# Mutations in a minibinder designed against a Sel1 repeat protein

The target was a Sel1 repeat family protein from an Acidobacteriota bacterium, possibly a single domain of it. The site was a largely helical surface rich in tyrosines, with aliphatic, polar and acidic side chains among them.

Target sequence: MPRRAAGFKRPLTKGNAKAQDALGYMYYNGEGVPLDYTEAAHWYRQGAEQGDTLAEQGLAYMYVKGQGVEQDDTQAVAWYQKAAEQGDPVAQTSLGYMYAYGSHSR

Starting binder sequence: MKREEIEKYAKELIEAAKKLKKSEPNIDRVLTYVKRSIDVGEEFFGDEKWKEELKKRVEKELE

Computed backbone of the complex, before any changes:
Amino acid sequence: MPRRAAGFKRPLTKGNAKAQDALGYMYYNGEGVPLDYTEAAHWYRQGAEQGDTLAEQGLAYMYVKGQGVEQDDTQAVAWYQKAAEQGDPVAQTSLGYMYAYGSHSR
Amino acid sequence: MKREEIEKYAKELIEAAKKLKKSEPNIDRVLTYVKRSIDVGEEFFGDEKWKEELKKRVEKELE
């Protein structure tokens, strides 16, 4: 609960998908907290379930790598696809190339 | 995969990164996000050295 006194209200953290994505990023990189992939995946999932496209891709990547979750390409593609459907240009680009080159395993 | 297709992918990803930068003020998060996309694509491009060169190129293009 860092920065609670500085500018964030407590209720915003639970319902704020952008804050949840930022927590996922912090735990993934060990920024301000010890690196913890289990915590990173948890926070990315919370933001992803609320439709935050960065969190969706953060979680998808963790499924690709098996970091904090069991490796699972099906789950990874599903979360990348959700971000792409919401107009995220990085996810759209990545999925386009994945379909064009790595192809047809689905 | 042909080198021409790899370069097309790189250009499209860099342009996507510039769009994300407009809505995400933290450049380190933008770079992390884009580099993860490059890592996901490496299994399809099959060239580890290309991956590292593209990551450096993205850093230069964004700052």
């Amino acid at each position: 609960m860092p920065r609670r006194a500085a500018g964030f209200k407590r209720p915003l953290t639970k319902g704020n998908a952008k804050a949840q994505d930022a927590l996922g990023y912090m735990y993934y990189n060990g920024e301000g907290v010890p690196l913890d992939y289990t915590e990173a995946a948890h926070w990315y999932r919370q933001g992803a379930e609320q439709g935050d496209t960065l969190a969706e891709q953060g979680l998808a990547y963790m499924y690709v790598k098996g970091q904090g979750v069991e490796q699972d390409d099906t789950q990874a593609v599903a979360w990348y696809q959700k971000a792409a459907e919401q107009g995220d240009p990085v996810a759209q680009t990545s999925l386009g190339y994945m379909y064009a080159y790595g192809s047809h395993s689905r | 995969m042909k080198r021409e297709e790899i370069e097309k992918y790189a250009k499209e990803l860099i342009e996507a990164a510039k769009k994300l930068k407009k809505s995400e003020p933290n450049i380190d998060r933008v770079l992390t996000y884009v580099k993860r996309s490059i890592d996901v694509g490496e299994e399809f491009f099959g060239d580890e050295k290309w991956k590292e060169e593209l990551k450096k190129r993205v850093e230069k293009e964004l700052e």

The 63-residue binder met the site with two helices, with Tyr9 to Leu20 supplying the contacts of helix 1 and Arg29 to Phe44 those of helix 2. Every structure and every statement about binding came from prediction, not measurement. Each round mutated the best binder so far, termed the parent sequence.

## 1. E24F+V34Y

Binder Glu24, in the loop between the helices, grazed target Leu54, while binder Val34 in helix 2 grazed target Val90. The predicted effect of E24F+V34Y was weaker binding. No reliable pose emerged, so new contacts could not be assigned. Either aromatic ring may have been too bulky for its position, and both mutations were discarded.

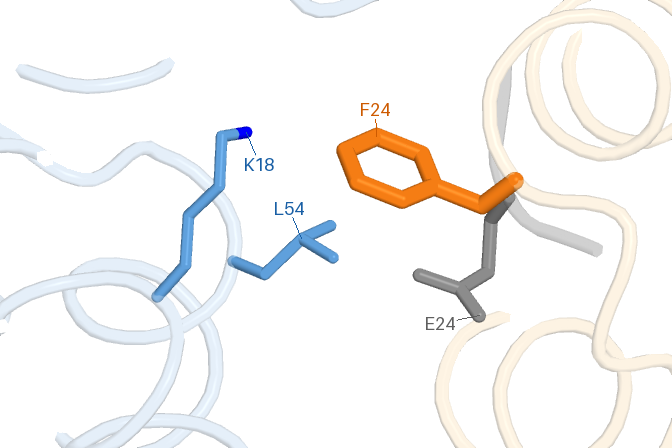
E24F near target Lys18 and Leu54, with the old side chain gray, the new one orange and target residues blue. In every panel, a dashed line is a polar contact in that particular model; some don't hold up in repeat predictions, and the text doesn't count them.

## 2. M1Q

Met1, at the binder's N-terminus, rested against target Tyr101. With M1Q, the binder was predicted to rank alongside the parent sequence. Gln1 made no persistent contact, and binder Val40 lost its packing on target Tyr80. The terminal methionine appeared to contribute little, and the parent was retained.

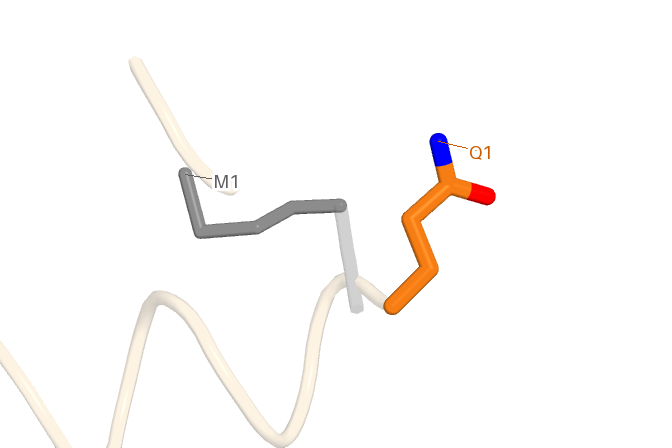
M1Q, with the old binder superposed on the new pose and no target residue close enough to draw.

## 3. Y9F+R36M

Binder Tyr9 in helix 1 packed on target Thr93 and Tyr97, with a backbone hydrogen bond to the latter. Binder Arg36 in helix 2 hydrogen-bonded to target Tyr44 and lay against Tyr61. Compared with the parent sequence, Y9F+R36M showed essentially no change in predicted affinity.

Phe9 kept only the packing on Tyr97, while Met36 nestled against target Tyr28, Gly58 and Tyr61. Both mutations could have been neutral, or their effects could have cancelled. The pair was not adopted.

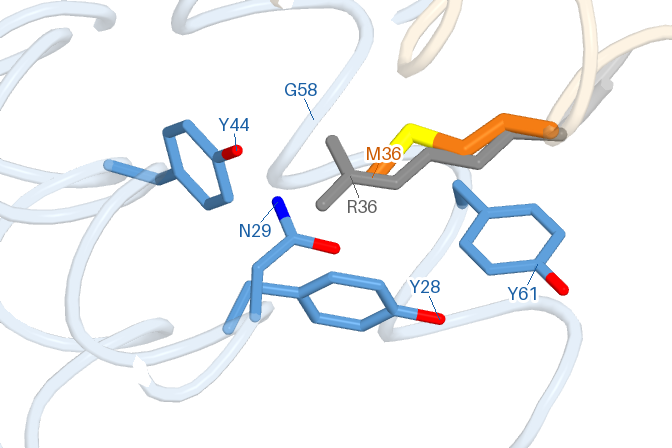
R36M among target Tyr28, Asn29, Tyr44, Gly58 and Tyr61.

## 4. F44I

Binder Phe44, near the end of helix 2, contacted target Met98, Tyr101 and Gly102. Predicted affinity with F44I was classed as improved. Ile44 lay against target Tyr97 and Tyr101, and binder Ser37 gained a hydrogen bond to target Thr93. The smaller, branched side chain probably fitted these tyrosines better and let the helix settle. This variant became the parent sequence.

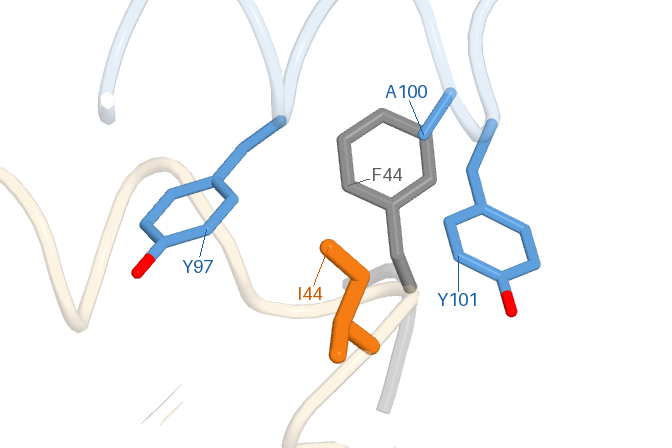
F44I with target Tyr97, Ala100 and Tyr101, the old binder superposed on the new pose.

## 5. G41A

Binder Gly41 in helix 2 made only glancing contact with target Tyr97. G41A was expected to weaken binding. Ala41 formed no lasting contact, and the hydrogen bond from binder Ser37 to target Thr93 disappeared. Alanine normally favors a helix, but here even a methyl group may have hindered close approach. Glycine was kept.

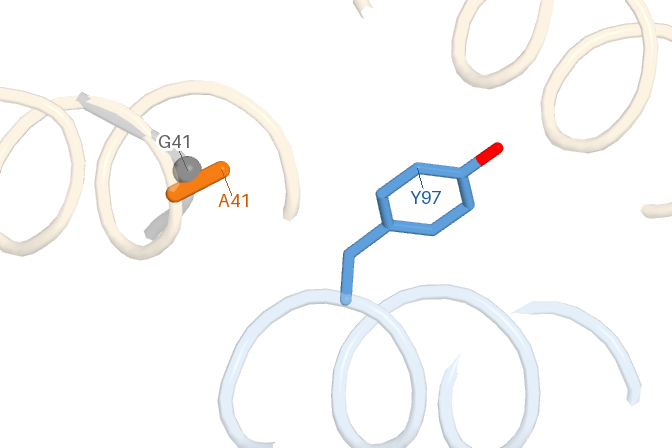
G41A beside target Tyr97.

## 6. K19E

Binder Lys19, late in helix 1, leaned on target Pro89. With K19E, the binder was predicted to rank far below the parent sequence. Glu19 still touched Pro89, but the binder lost the Tyr9 backbone hydrogen bond to target Tyr97, the Ser37 bond to target Thr93 and the packing of Glu43 on target Tyr101. Repulsion from nearby target Asp88 could have shifted the binder. The mutation was dropped.

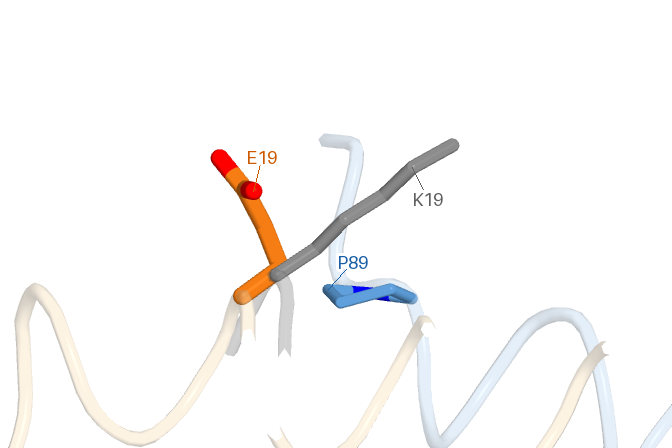
K19E beside target Pro89.

## 7. V34A+R36M

In helix 2, binder Val34 skimmed target Val90, and binder Arg36 hydrogen-bonded to target Tyr44 while packing on Tyr61. Relative to the parent sequence, V34A+R36M showed a gain in predicted affinity.

Ala34 remained marginal to the interface, and Met36 packed on target Tyr28 and Tyr61. Binder Thr32 gained a hydrogen bond to target Asn29, and binder Glu42 a salt bridge to target Lys65. Hydrogen bonds from binder Tyr33 to the target Leu54 backbone and from binder Ser37 to target Thr93 were lost. Flexible, nonpolar methionine plausibly suited the aromatic surface, but neither mutation was tested alone, so the gain belonged to the pair. Both were carried forward.

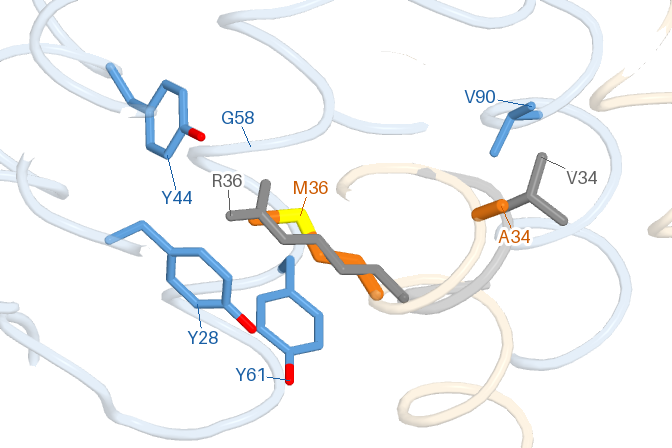
R36M and V34A with target Tyr28, Tyr44, Gly58, Tyr61 and Val90.

## 8. V40F+E43Y

Binder Val40 in helix 2 sat against target Tyr61 and Tyr80, and binder Glu43, one turn along, against target Tyr101. Predicted affinity with V40F+E43Y was classed as severely compromised.

Phe40 reached target Val64, Ala76, Val77, Tyr80 and Met98, while Tyr43 packed on target Val64 and Asp73 and hydrogen-bonded to the latter. Binder Tyr9 replaced Leu13 against target Thr93, and the bonds to target Asn29 and Lys65 broke. The larger side chains may have won their local contacts by displacing the binder, though their separate effects were unresolved. Neither was kept.

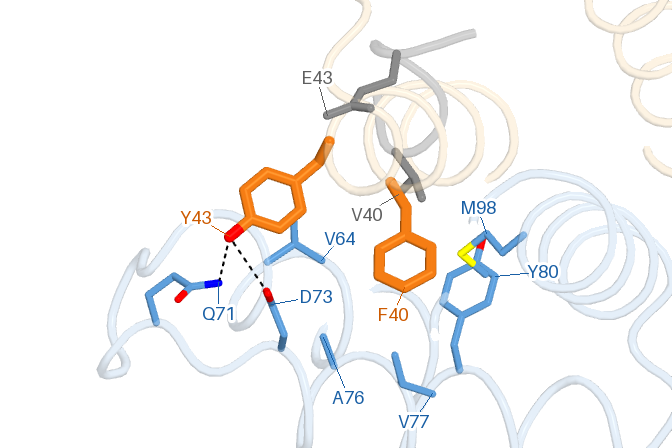
V40F and E43Y with target Val64, Gln71, Asp73, Ala76, Val77, Tyr80 and Met98.

## 9. L13N

Binder Leu13, midway along helix 1, packed on target Thr93. The computed effect of L13N was weaker binding. Asn13 only brushed target Thr93 and Tyr97. Binder Glu43 left target Tyr101 and took over the Lys65 salt bridge from binder Glu42, and the bond to target Asn29 was lost. Polar asparagine probably could not reproduce leucine's hydrophobic fit, and leucine stayed.

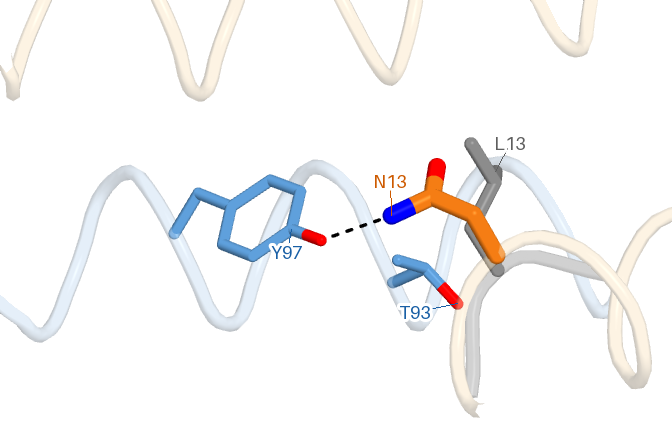
L13N with target Thr93 and Tyr97.

## 10. V40I

This round lengthened binder Val40, which contacted target Tyr61 and Tyr80, by one carbon. With V40I, the binder was expected to rank below the parent sequence. Ile40 touched the same tyrosines, but binder Thr32 and Glu42 lost their bonds to target Asn29 and Lys65. Valine seemed already to fill the space, so the extra bulk may have nudged helix 2 aside. The parent stood.

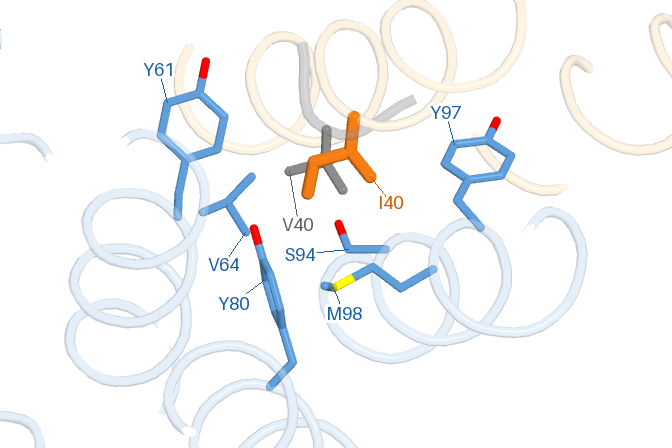
V40I among target Tyr61, Val64, Tyr80, Ser94, Tyr97 and Met98.

## 11. Y33L

Binder Tyr33 in helix 2 hydrogen-bonded to target Asp21 and packed on target Leu54 and Gln57. Against the parent sequence, Y33L showed a gain in predicted affinity.

Leu33 preserved both packing contacts without the hydrogen bond. Binder Arg29 moved onto target Leu54 as binder Leu20 left it, and binder Thr32 lost its bond to target Asn29. A compact aliphatic group apparently fitted better than a ring, enough to outweigh the lost polar contacts. This variant became the parent sequence.

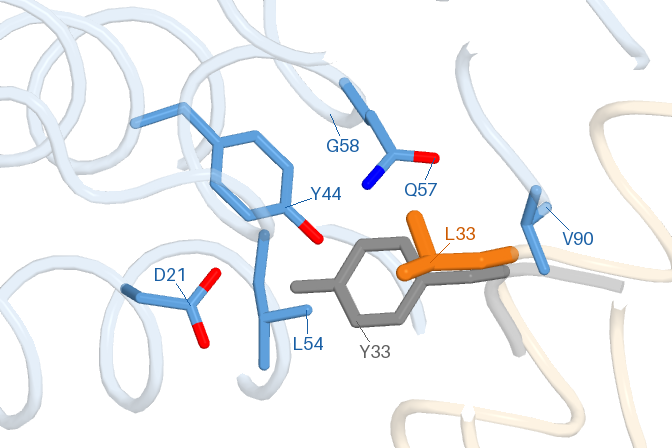
Y33L among target Asp21, Tyr44, Leu54, Gln57, Gly58 and Val90.

## 12. E24K

Glu24, in the binder's connecting loop, now rested on target Leu54. Predicted affinity with E24K was classed as compromised. Lys24 kept that contact, and binder Glu43 gained one with target His104, so the contacts did not explain the decline. Repulsion between the new positive charge and nearby target Lys18 was one possibility. Glutamate was retained.

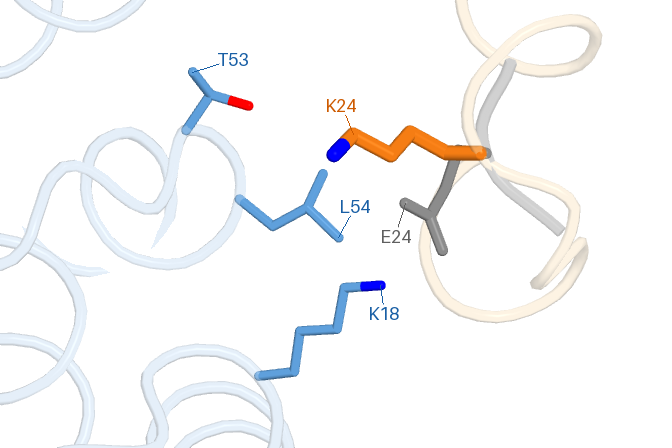
E24K near target Lys18, Thr53 and Leu54.

## 13. K19R

Binder Lys19 still lay against target Pro89. K19R was expected to leave binding neither stronger nor weaker. Arg19 made the same contact, and nothing changed elsewhere. Together with K19E, this suggested that a long, positively charged side chain suited the position, with either basic residue serving. The parent kept its lysine.

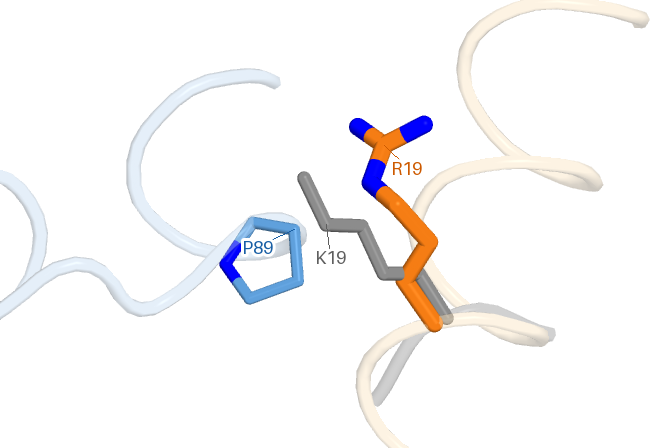
K19R beside target Pro89.

## 14. A10S+L33F

Binder Ala10 in helix 1 lightly touched target Tyr97, and binder Leu33 packed on target Leu54 and Gln57. With A10S+L33F, the binder was predicted to rank far below the parent sequence. Ser10 had no consistent contact, whereas Phe33 added target Tyr44 to leucine's partners. Crowding by the ring would agree with round 11, but serine could also have destabilized helix 1. Both mutations were discarded.

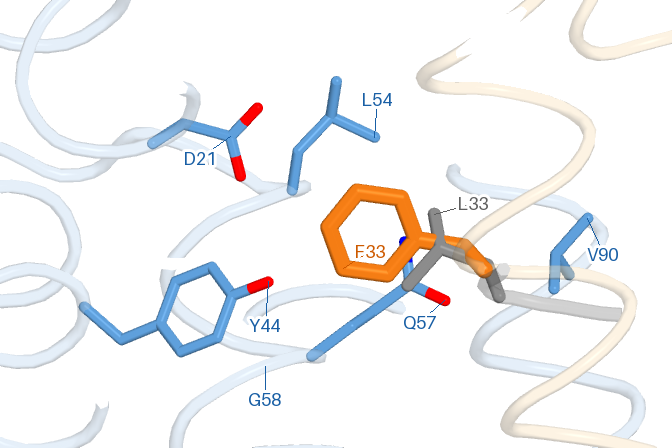
L33F among target Asp21, Tyr44, Leu54, Gln57, Gly58 and Val90.

## 15. S37N

Binder Ser37, in the middle of helix 2, hydrogen-bonded to target Ser94. Compared with the parent sequence, S37N showed a large loss of predicted affinity. Asn37 kept the bond and also pressed against Ser94, but binder Leu13 left target Thr93 and binder Val40 left target Tyr80 and Met98. The larger amide probably wedged the surfaces apart, and serine was kept.

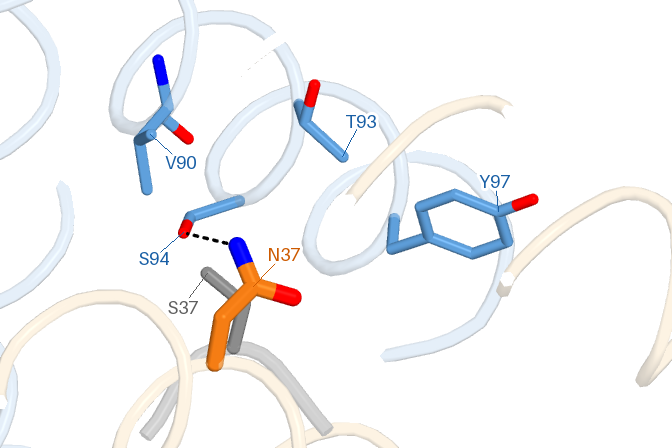
S37N with target Val90, Thr93, Ser94 and Tyr97.

## 16. L13F

Binder Leu13, packed against target Thr93, was replaced with an aromatic residue. Predicted affinity with L13F was classed as severely compromised. Phe13 contacted target Thr93 and Tyr97, binder Leu20 shifted from target Pro89 to Leu54, and binder Val40 gained target Val64. The ring may have pushed helix 1 out of place. Taken with L13N, this implied that size mattered as well as hydrophobicity. The mutation was not adopted.

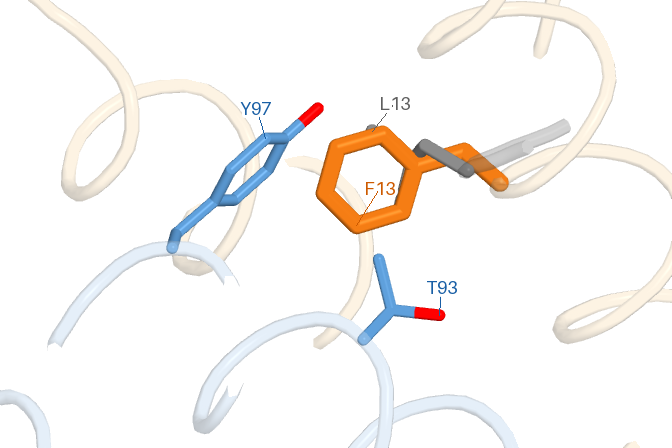
L13F with target Thr93 and Tyr97.

## 17. E43D

Binder Glu43 lay on target Tyr101 at the end of helix 2. The predicted effect of E43D was little or no change in binding. Asp43 kept the contact and the negative charge, suggesting that the exact length of the acid mattered little here. The parent sequence was retained.

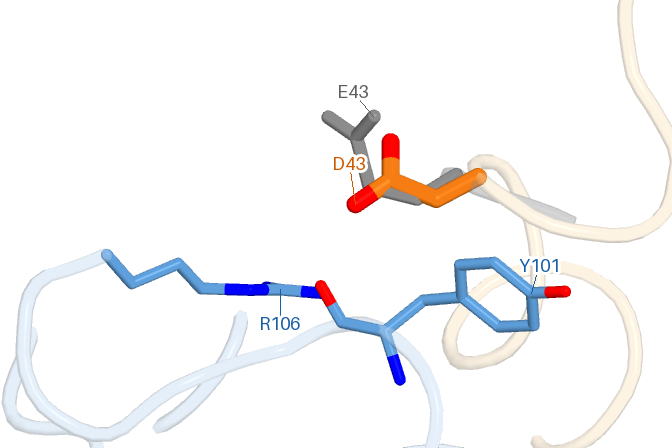
E43D near target Tyr101 and Arg106.

## Final design and preferences of the target

The best design carried Y33L+V34A+R36M+F44I. It was predicted to bind far better than the starting binder, with a confidently modelled interface.

Final binder sequence: MKREEIEKYAKELIEAAKKLKKSEPNIDRVLTLAKMSIDVGEEIFGDEKWKEELKKRVEKELE

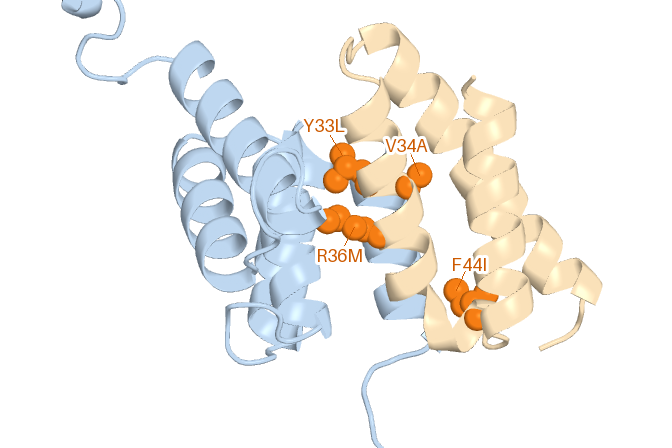
The final complex, with the target pale blue, the binder pale orange and side chains that differ from the start as orange spheres.

The predictions favored moderately sized nonpolar side chains along binder helix 2: Leu33 on target Leu54 and Gln57, Val40 on target Tyr61, Tyr80 and Met98, and Ile44 on target Tyr97 and Tyr101. Binder Met36, on target Tyr28 and Tyr61, was favored jointly with Ala34. They also preferred a small Ser37, bonded to target Ser94, and glycine at binder position 41. The binder's Arg29 salt bridge to target Asp21 and Asp39 hydrogen bond to target Tyr61 were present in both the starting and final designs but went untested.

In binder helix 1, Tyr9 contacted target Tyr97, and Ala16 and Leu20 covered target Pro89 and Val90. The predictions favored Leu13 against target Thr93, lysine or arginine at binder position 19, and glutamate over lysine at loop position 24. Either acid served at binder position 43.

They disfavored charge reversal at binder positions 19 and 24, asparagine at 13, aromatic rings at 13, 33 and 44, and even modest enlargement at 37, 40 or 41. Side chains that touched more of this target often fared worse than smaller ones that appeared to let both helices sit closely against it.